# A nanobody against heptaprenylglyceryl phosphate synthase

The starting design is a 118-residue nanobody that rests its three CDR loops and part of its framework against a patch of helices and loops on heptaprenylglyceryl phosphate synthase. All structures and binding outcomes here are predicted by computation, not measured.

Target sequence: MLYNRKAWKHVFKLDPAKSLTSDQIREVCQSGTDAIVVGGTDNVTLEGVINLLSQIRMYSIPCVLEVSTVDAITPGFDFYDIPIVLNSQEKKWVLDAQHQAIKQFGPMIDWSELTTEGYVILNPEAKAYQLTNCYLPDREDVIAYAQMAEQMFNLPILYLEYSGTYGDPELVRQVKQHLNKTQLVYGGGITTLEQAKEMAQYADTIVVGNSLYDNFAESIETVHVKK

Starting nanobody: EVQLVESGGGLVQPGRSLTLSCAASGFTFSLAFIGWYRQAPGKQRELVAAIIYDKPLYADSVKGRFTISRDNAKNSIYLQMNSLRPEDTALYYCAALPRNSPDKRFYWGQGTQVTVSS

Structure prediction before any mutation:
Amino acid sequence: MLYNRKAWKHVFKLDPAKSLTSDQIREVCQSGTDAIVVGGTDNVTLEGVINLLSQIRMYSIPCVLEVSTVDAITPGFDFYDIPIVLNSQEKKWVLDAQHQAIKQFGPMIDWSELTTEGYVILNPEAKAYQLTNCYLPDREDVIAYAQMAEQMFNLPILYLEYSGTYGDPELVRQVKQHLNKTQLVYGGGITTLEQAKEMAQYADTIVVGNSLYDNFAESIETVHVKK
Amino acid sequence: EVQLVESGGGLVQPGRSLTLSCAASGFTFSLAFIGWYRQAPGKQRELVAAIIYDKPLYADSVKGRFTISRDNAKNSIYLQMNSLRPEDTALYYCAALPRNSPDKRFYWGQGTQVTVSS
């Protein structure tokens, strides 16, 4: 059965390098969230990904791998999200890493499970921003990246990433106004249901991740953004 | 119907060896993943060793002590466990993921108990 990802309003993101208890993983998987994304920036290992995936698969929920390295890819996910870091200043994170991965592993790829996401990292203090050598785009830059993602590259997803910082809802609103086909995903700094509701007014999908590790009880309540 | 049946568990002294077996049936042996997990009391189930697209992977805690192997003629996989330690005490599960599985279901065995104590 094909999942309709465009209908996903709320997603939890779990980091394979961070710990939740088995009870907490059960609560996340049974919370009513639309999907689980597995991904992280630091210390992502194949062992960690497999361990987390096997726990999530005890429950009936769509599961996505957000690919950060080819060394941590395993079968068993419904989708594999491949970031293209649009505001990176290094060709590696836009094109070269994906090129080399396809050259090496292309015959083993199930293209029907692979989804490309246009990533715009908007937090200069985030590890991913620094690792990928981003620059900080202004509002007009972000809108141009959104139009580029949809109109030039035909990307299915544009992902505005603020990591541990709550972003600017007005920017998210303006970006959404320039997207008709490309799904707008927002991630970063959502710690309360009120914040989740605010960003969900404009983003098609919100991602809640880091706050699960800091304040699990309040973070789990963000699922109620779904009507 | 897919079935995985583990055997070979038992009580052993520290420093000794055991071999676990997993007999698989109901597969065409087009497997993307097959491997061993373990679960100690009060702990999460964790990967021990796996074969993913014909390449072995080991958890750091068992690297150099455990060896995974496969015998396609017998539809079986094995875990050779050497230099066993009390912290290896757990229920050991065989797990498999078929290639091109539309529901992405992991198949699990019932488990076989390994107890390492003096």

Numbering is sequential along each chain, with no antibody scheme. The binder's CDR1 and CDR2 cover nonpolar target residues L46, I50 and P75. In CDR3, F106 lies against target L53 and R57, and K104 forms a salt bridge with target E113. Each round is compared with the reference, the best design so far.

## Round 1: Y53L/L57F/N100S

Q: What comes of Y53L/L57F in CDR2 with N100S in CDR3?

A: The design ranks worse and is set aside. Binder residue 53 leaves target P75 and only grazes M108, while residue 57 adds target E47 to its contact with L46. Residue 100 has no steady partner either way. Losing the tyrosine ring against proline may matter, but no change is isolated.

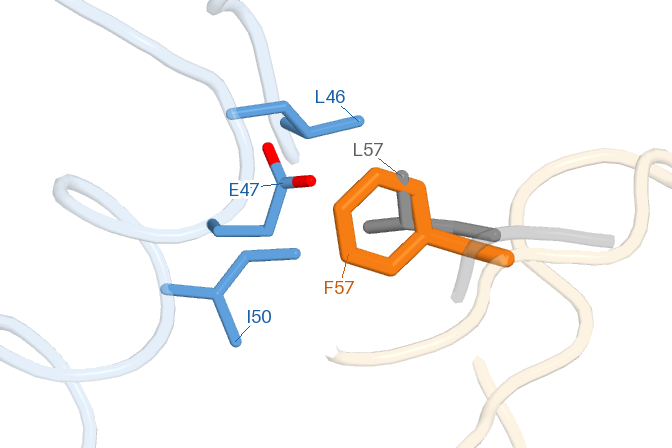
L57F, with the old side chain gray, the new one orange, and target L46, E47 and I50 blue. The close-ups each come from a single predicted structure, whose polar contacts are dashed; the text goes by what most predictions agree on, which may be fewer bonds.

## Round 2: A59R

Q: How does A59R in CDR2 fare?

A: Predicted affinity is about the same, so the reference stays. Alanine hardly reaches target E47, whereas arginine lies against it and forms a salt bridge. The cost of taking both charges out of water may offset their attraction.

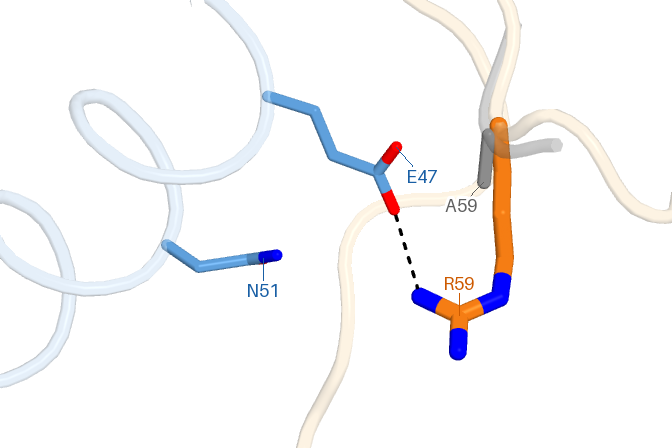
A59R with target E47 and N51.

## Round 3: L57V

Q: What does L57V, a shorter CDR2 side chain, do?

A: The ranking hardly moves, and leucine stays. Both side chains touch target L46, suggesting that leucine's extra length contributes little.

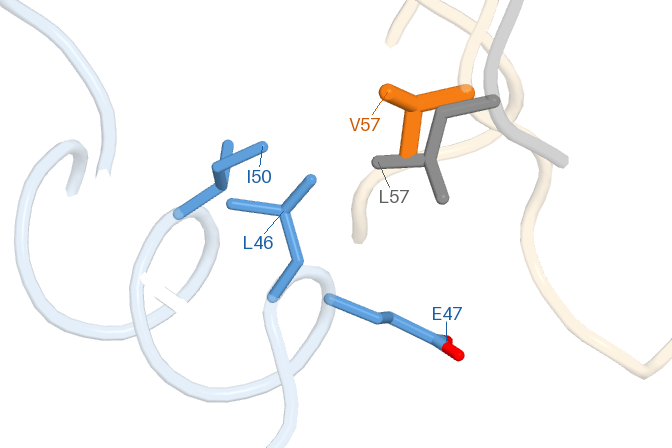
L57V with target L46, E47 and I50.

## Round 4: F29L/F33I/K55R

Q: What follows from F29L/F33I in CDR1 with K55R in CDR2?

A: The design is predicted to bind better and becomes the reference. Binder F33 lies against target I50, while its replacement meets P75. Binder residues 29 and 55 have no steady contact before or after. The branched isoleucine may fit this nonpolar patch better, though the gain belongs to all three changes together.

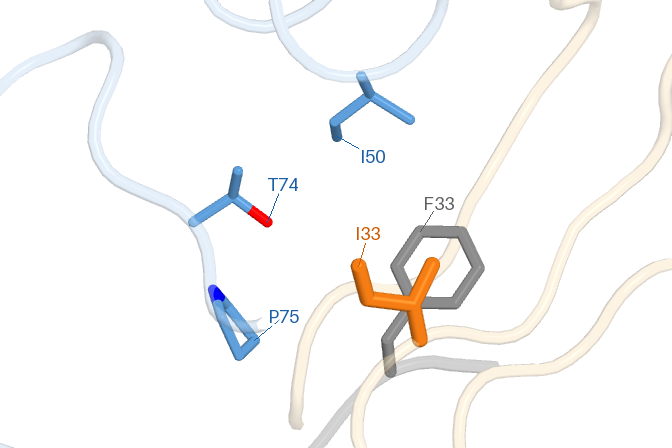
F33I with target I50, T74 and P75.

## Round 5: L97F/K104N

Q: How does the CDR3 pair L97F/K104N compare?

A: Predicted affinity is lower, and neither change is kept. Binder residue 97 goes from skimming target P75 and G76 to resting on G76. Binder K104 lies along target R57, G76 and D78 and pairs with E113, while asparagine offers only a hydrogen bond to D78. Those losses plausibly outweigh the added packing.

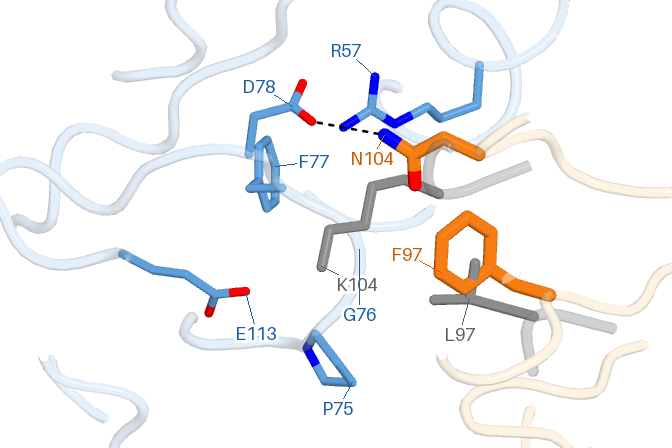
L97F/K104N with target R57, P75, G76, F77, D78 and E113.

## Round 6: R99Y

Q: What is the effect of R99Y in CDR3?

A: It ranks about level with the reference and is not adopted. Arginine has no steady partner, whereas tyrosine reaches target P75. Binder L97 gains target G76, but binder A32 loses P75, so the trade may be even.

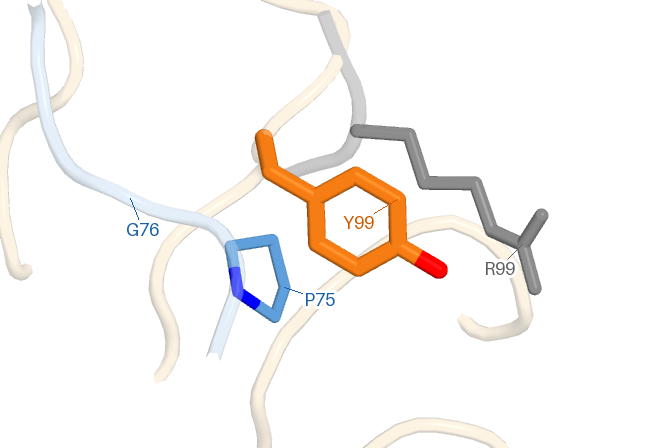
R99Y with target P75 and G76.

## Round 7: K104Q

Q: What happens when K104Q makes this CDR3 position neutral?

A: The change is predicted to weaken binding, so lysine stays. Glutamine still touches target R57 and G76 and adds a backbone hydrogen bond to R57, but loses D78 and the salt bridge to E113. A long, positive side chain appears to suit these acidic neighbours.

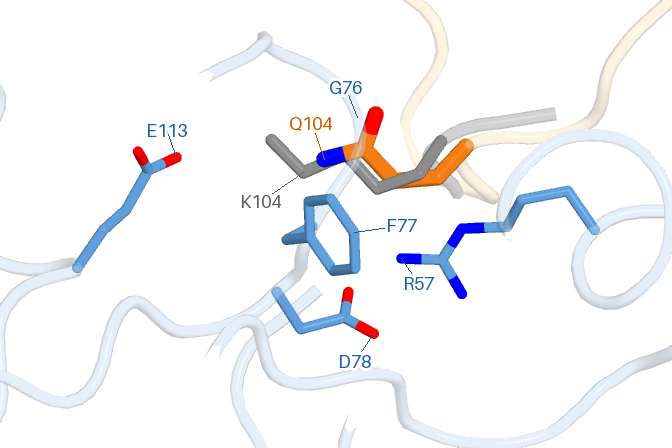
K104Q with target R57, G76, F77, D78 and E113.

## Round 8: L57W/K104T

Q: What about L57W in CDR2 with K104T in CDR3?

A: This design ranks far worse and is dropped. Tryptophan keeps target E47 but loses L46, and threonine replaces lysine's contacts with just a backbone hydrogen bond to target R57. The nanobody shifts, gaining contacts at target T74 and G76 while its framework loses others at S22, N51 and S54. Added bulk and lost charge could both contribute.

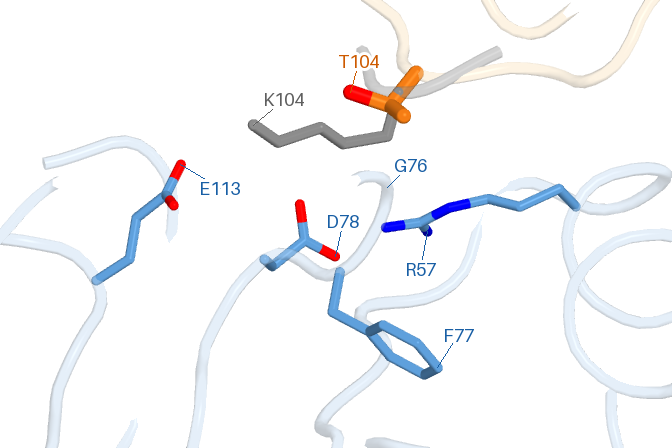
K104T with target R57, G76, F77, D78 and E113.

## Round 9: Y58L/F106K

Q: Where do Y58L in CDR2 and F106K in CDR3 lead?

A: By the model, the nanobody is far less likely to bind, and the reference stands. There, binder Y58 only brushes target E47, while binder F106 rests on target L53, S54 and R57. The variant cannot be placed reliably, so its contacts are unknown. Swapping a well-packed ring for a charge is the likelier cause, though it is not tested alone.

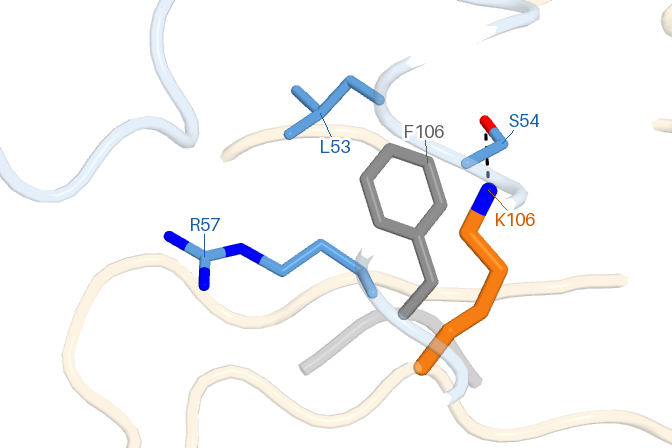
F106K with target L53, S54 and R57.

## Round 10: I52Y/K104N

Q: How does I52Y in CDR2 fare alongside K104N in CDR3?

A: The pair is predicted to bind worse and is discarded. Tyrosine keeps target L46 and P75, loses I50 and hydrogen-bonds to the backbone of I73. Asparagine hydrogen-bonds to target R57 and D78 but lacks the salt bridge, and binder A32 loses target P75. The new hydrogen bonds seem not to repay the lost packing and charge.

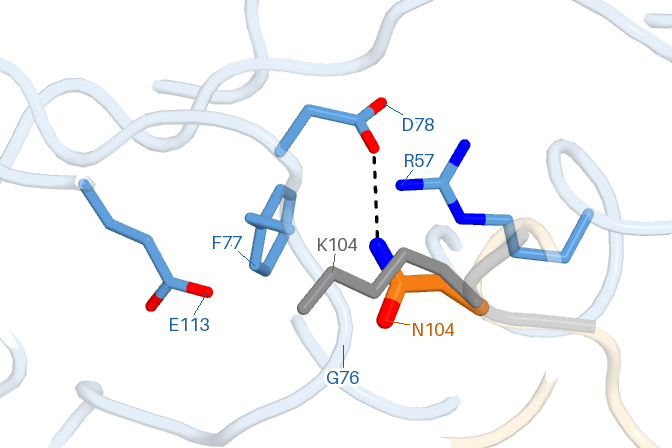
K104N with target R57, G76, F77, D78 and E113.

## Round 11: Y58I

Q: What does Y58I in CDR2 do by itself?

A: Predicted affinity is higher, making this the new reference. Both side chains only graze target E47, but nearby binder D60 gains a backbone hydrogen bond to it. The benefit may be indirect, through the way the loop settles.

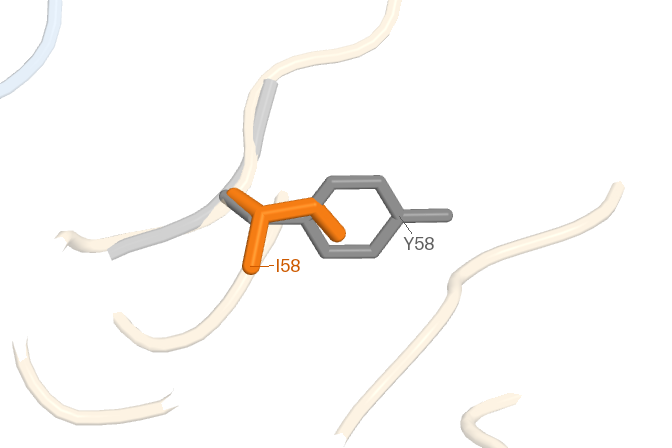
Y58I, with no target residue near enough to draw.

## Round 12: R99Y

Q: How does R99Y in CDR3 behave on this reference?

A: Predicted binding is essentially unchanged, and the reference is retained. Neither side chain holds a steady contact. Binder K104 loses its salt bridge to target E113, which suggests that lysine's value goes beyond that one pairing.

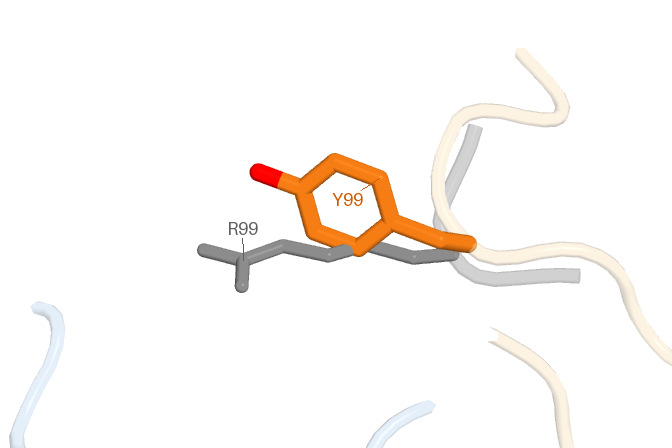
R99Y, with no target residue within drawing range.

## Round 13: L57A/R99Y

Q: What happens when L57A in CDR2 joins R99Y in CDR3?

A: The pair is predicted to strengthen binding, and both changes enter the reference. Alanine touches target L46 and E47 as leucine does, and binder residue 99 still lacks a steady partner. Binder R55 gains a hydrogen bond to the backbone of target I73, while binder I52, Y53 and D60 lose links to target I50, P75 and E47, respectively. Since R99Y alone is neutral, L57A appears decisive in this pairing, perhaps by letting CDR2 reseat.

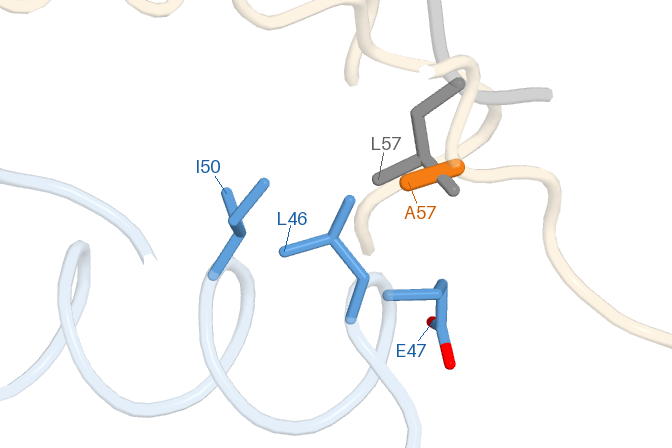
L57A with target L46, E47 and I50.

## Round 14: A57H

Q: What results from A57H in CDR2?

A: Predicted affinity is far lower, so alanine stays. Histidine keeps target L46 but loses E47, which now sits near the like-charged binder D60. Binder I33 loses target I50, and framework hydrogen bonds to target S54 and S22 disappear, although contacts with target L20 and P75 return. The ring may fit poorly enough to disturb the wider interface.

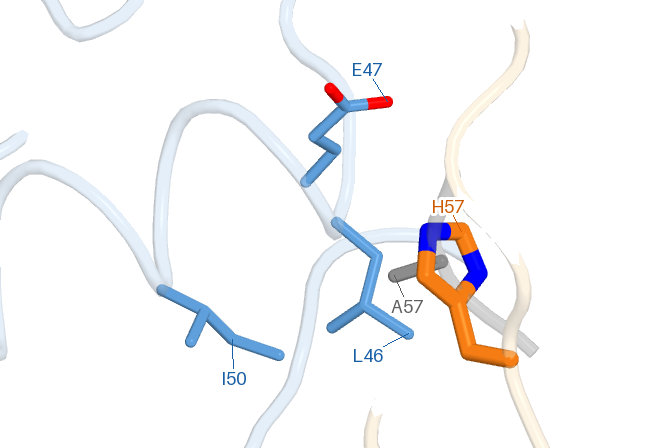
A57H with target L46, E47 and I50.

## The final design: F29L/F33I/K55R/L57A/Y58I/R99Y

The best design comes from round 13. It ranks far better than the start, and its interface is predicted with confidence.

Final sequence: EVQLVESGGGLVQPGRSLTLSCAASGFTLSLAIIGWYRQAPGKQRELVAAIIYDRPAIADSVKGRFTISRDNAKNSIYLQMNSLRPEDTALYYCAALPYNSPDKRFYWGQGTQVTVSS

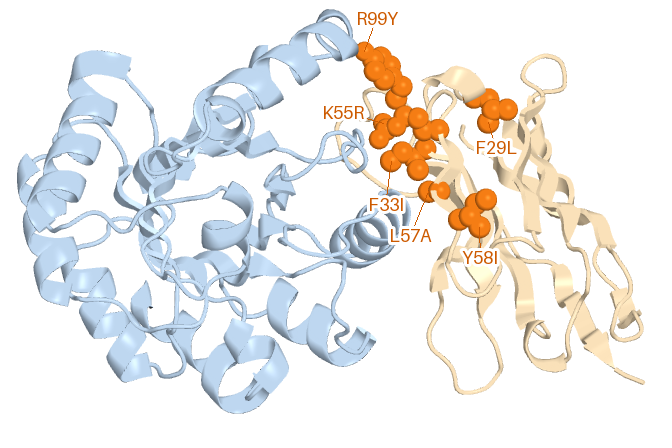
The whole final complex, with the target pale blue, the binder pale orange and side chains that differ from the start as orange spheres.

## What this target wants from a binder

In CDR3, the predictions favor a long, positive lysine at 104, near target E113. They also appear to favor phenylalanine at 106, against target L53, S54 and R57.

Over target L46, I50 and P75, the favored design places nonpolar I33 and I52, with binder R55 reaching the backbone of target I73. Its CDR2 has a small alanine at 57 and isoleucine at 58. Framework Y37, Q44 and L47 add packing and hydrogen bonds, though no round tests them.

The predictions argue against ring side chains at binder position 57, neutral replacements at 104 and probably a charge at 106. An extra salt bridge or hydrogen bond does not guarantee higher predicted affinity.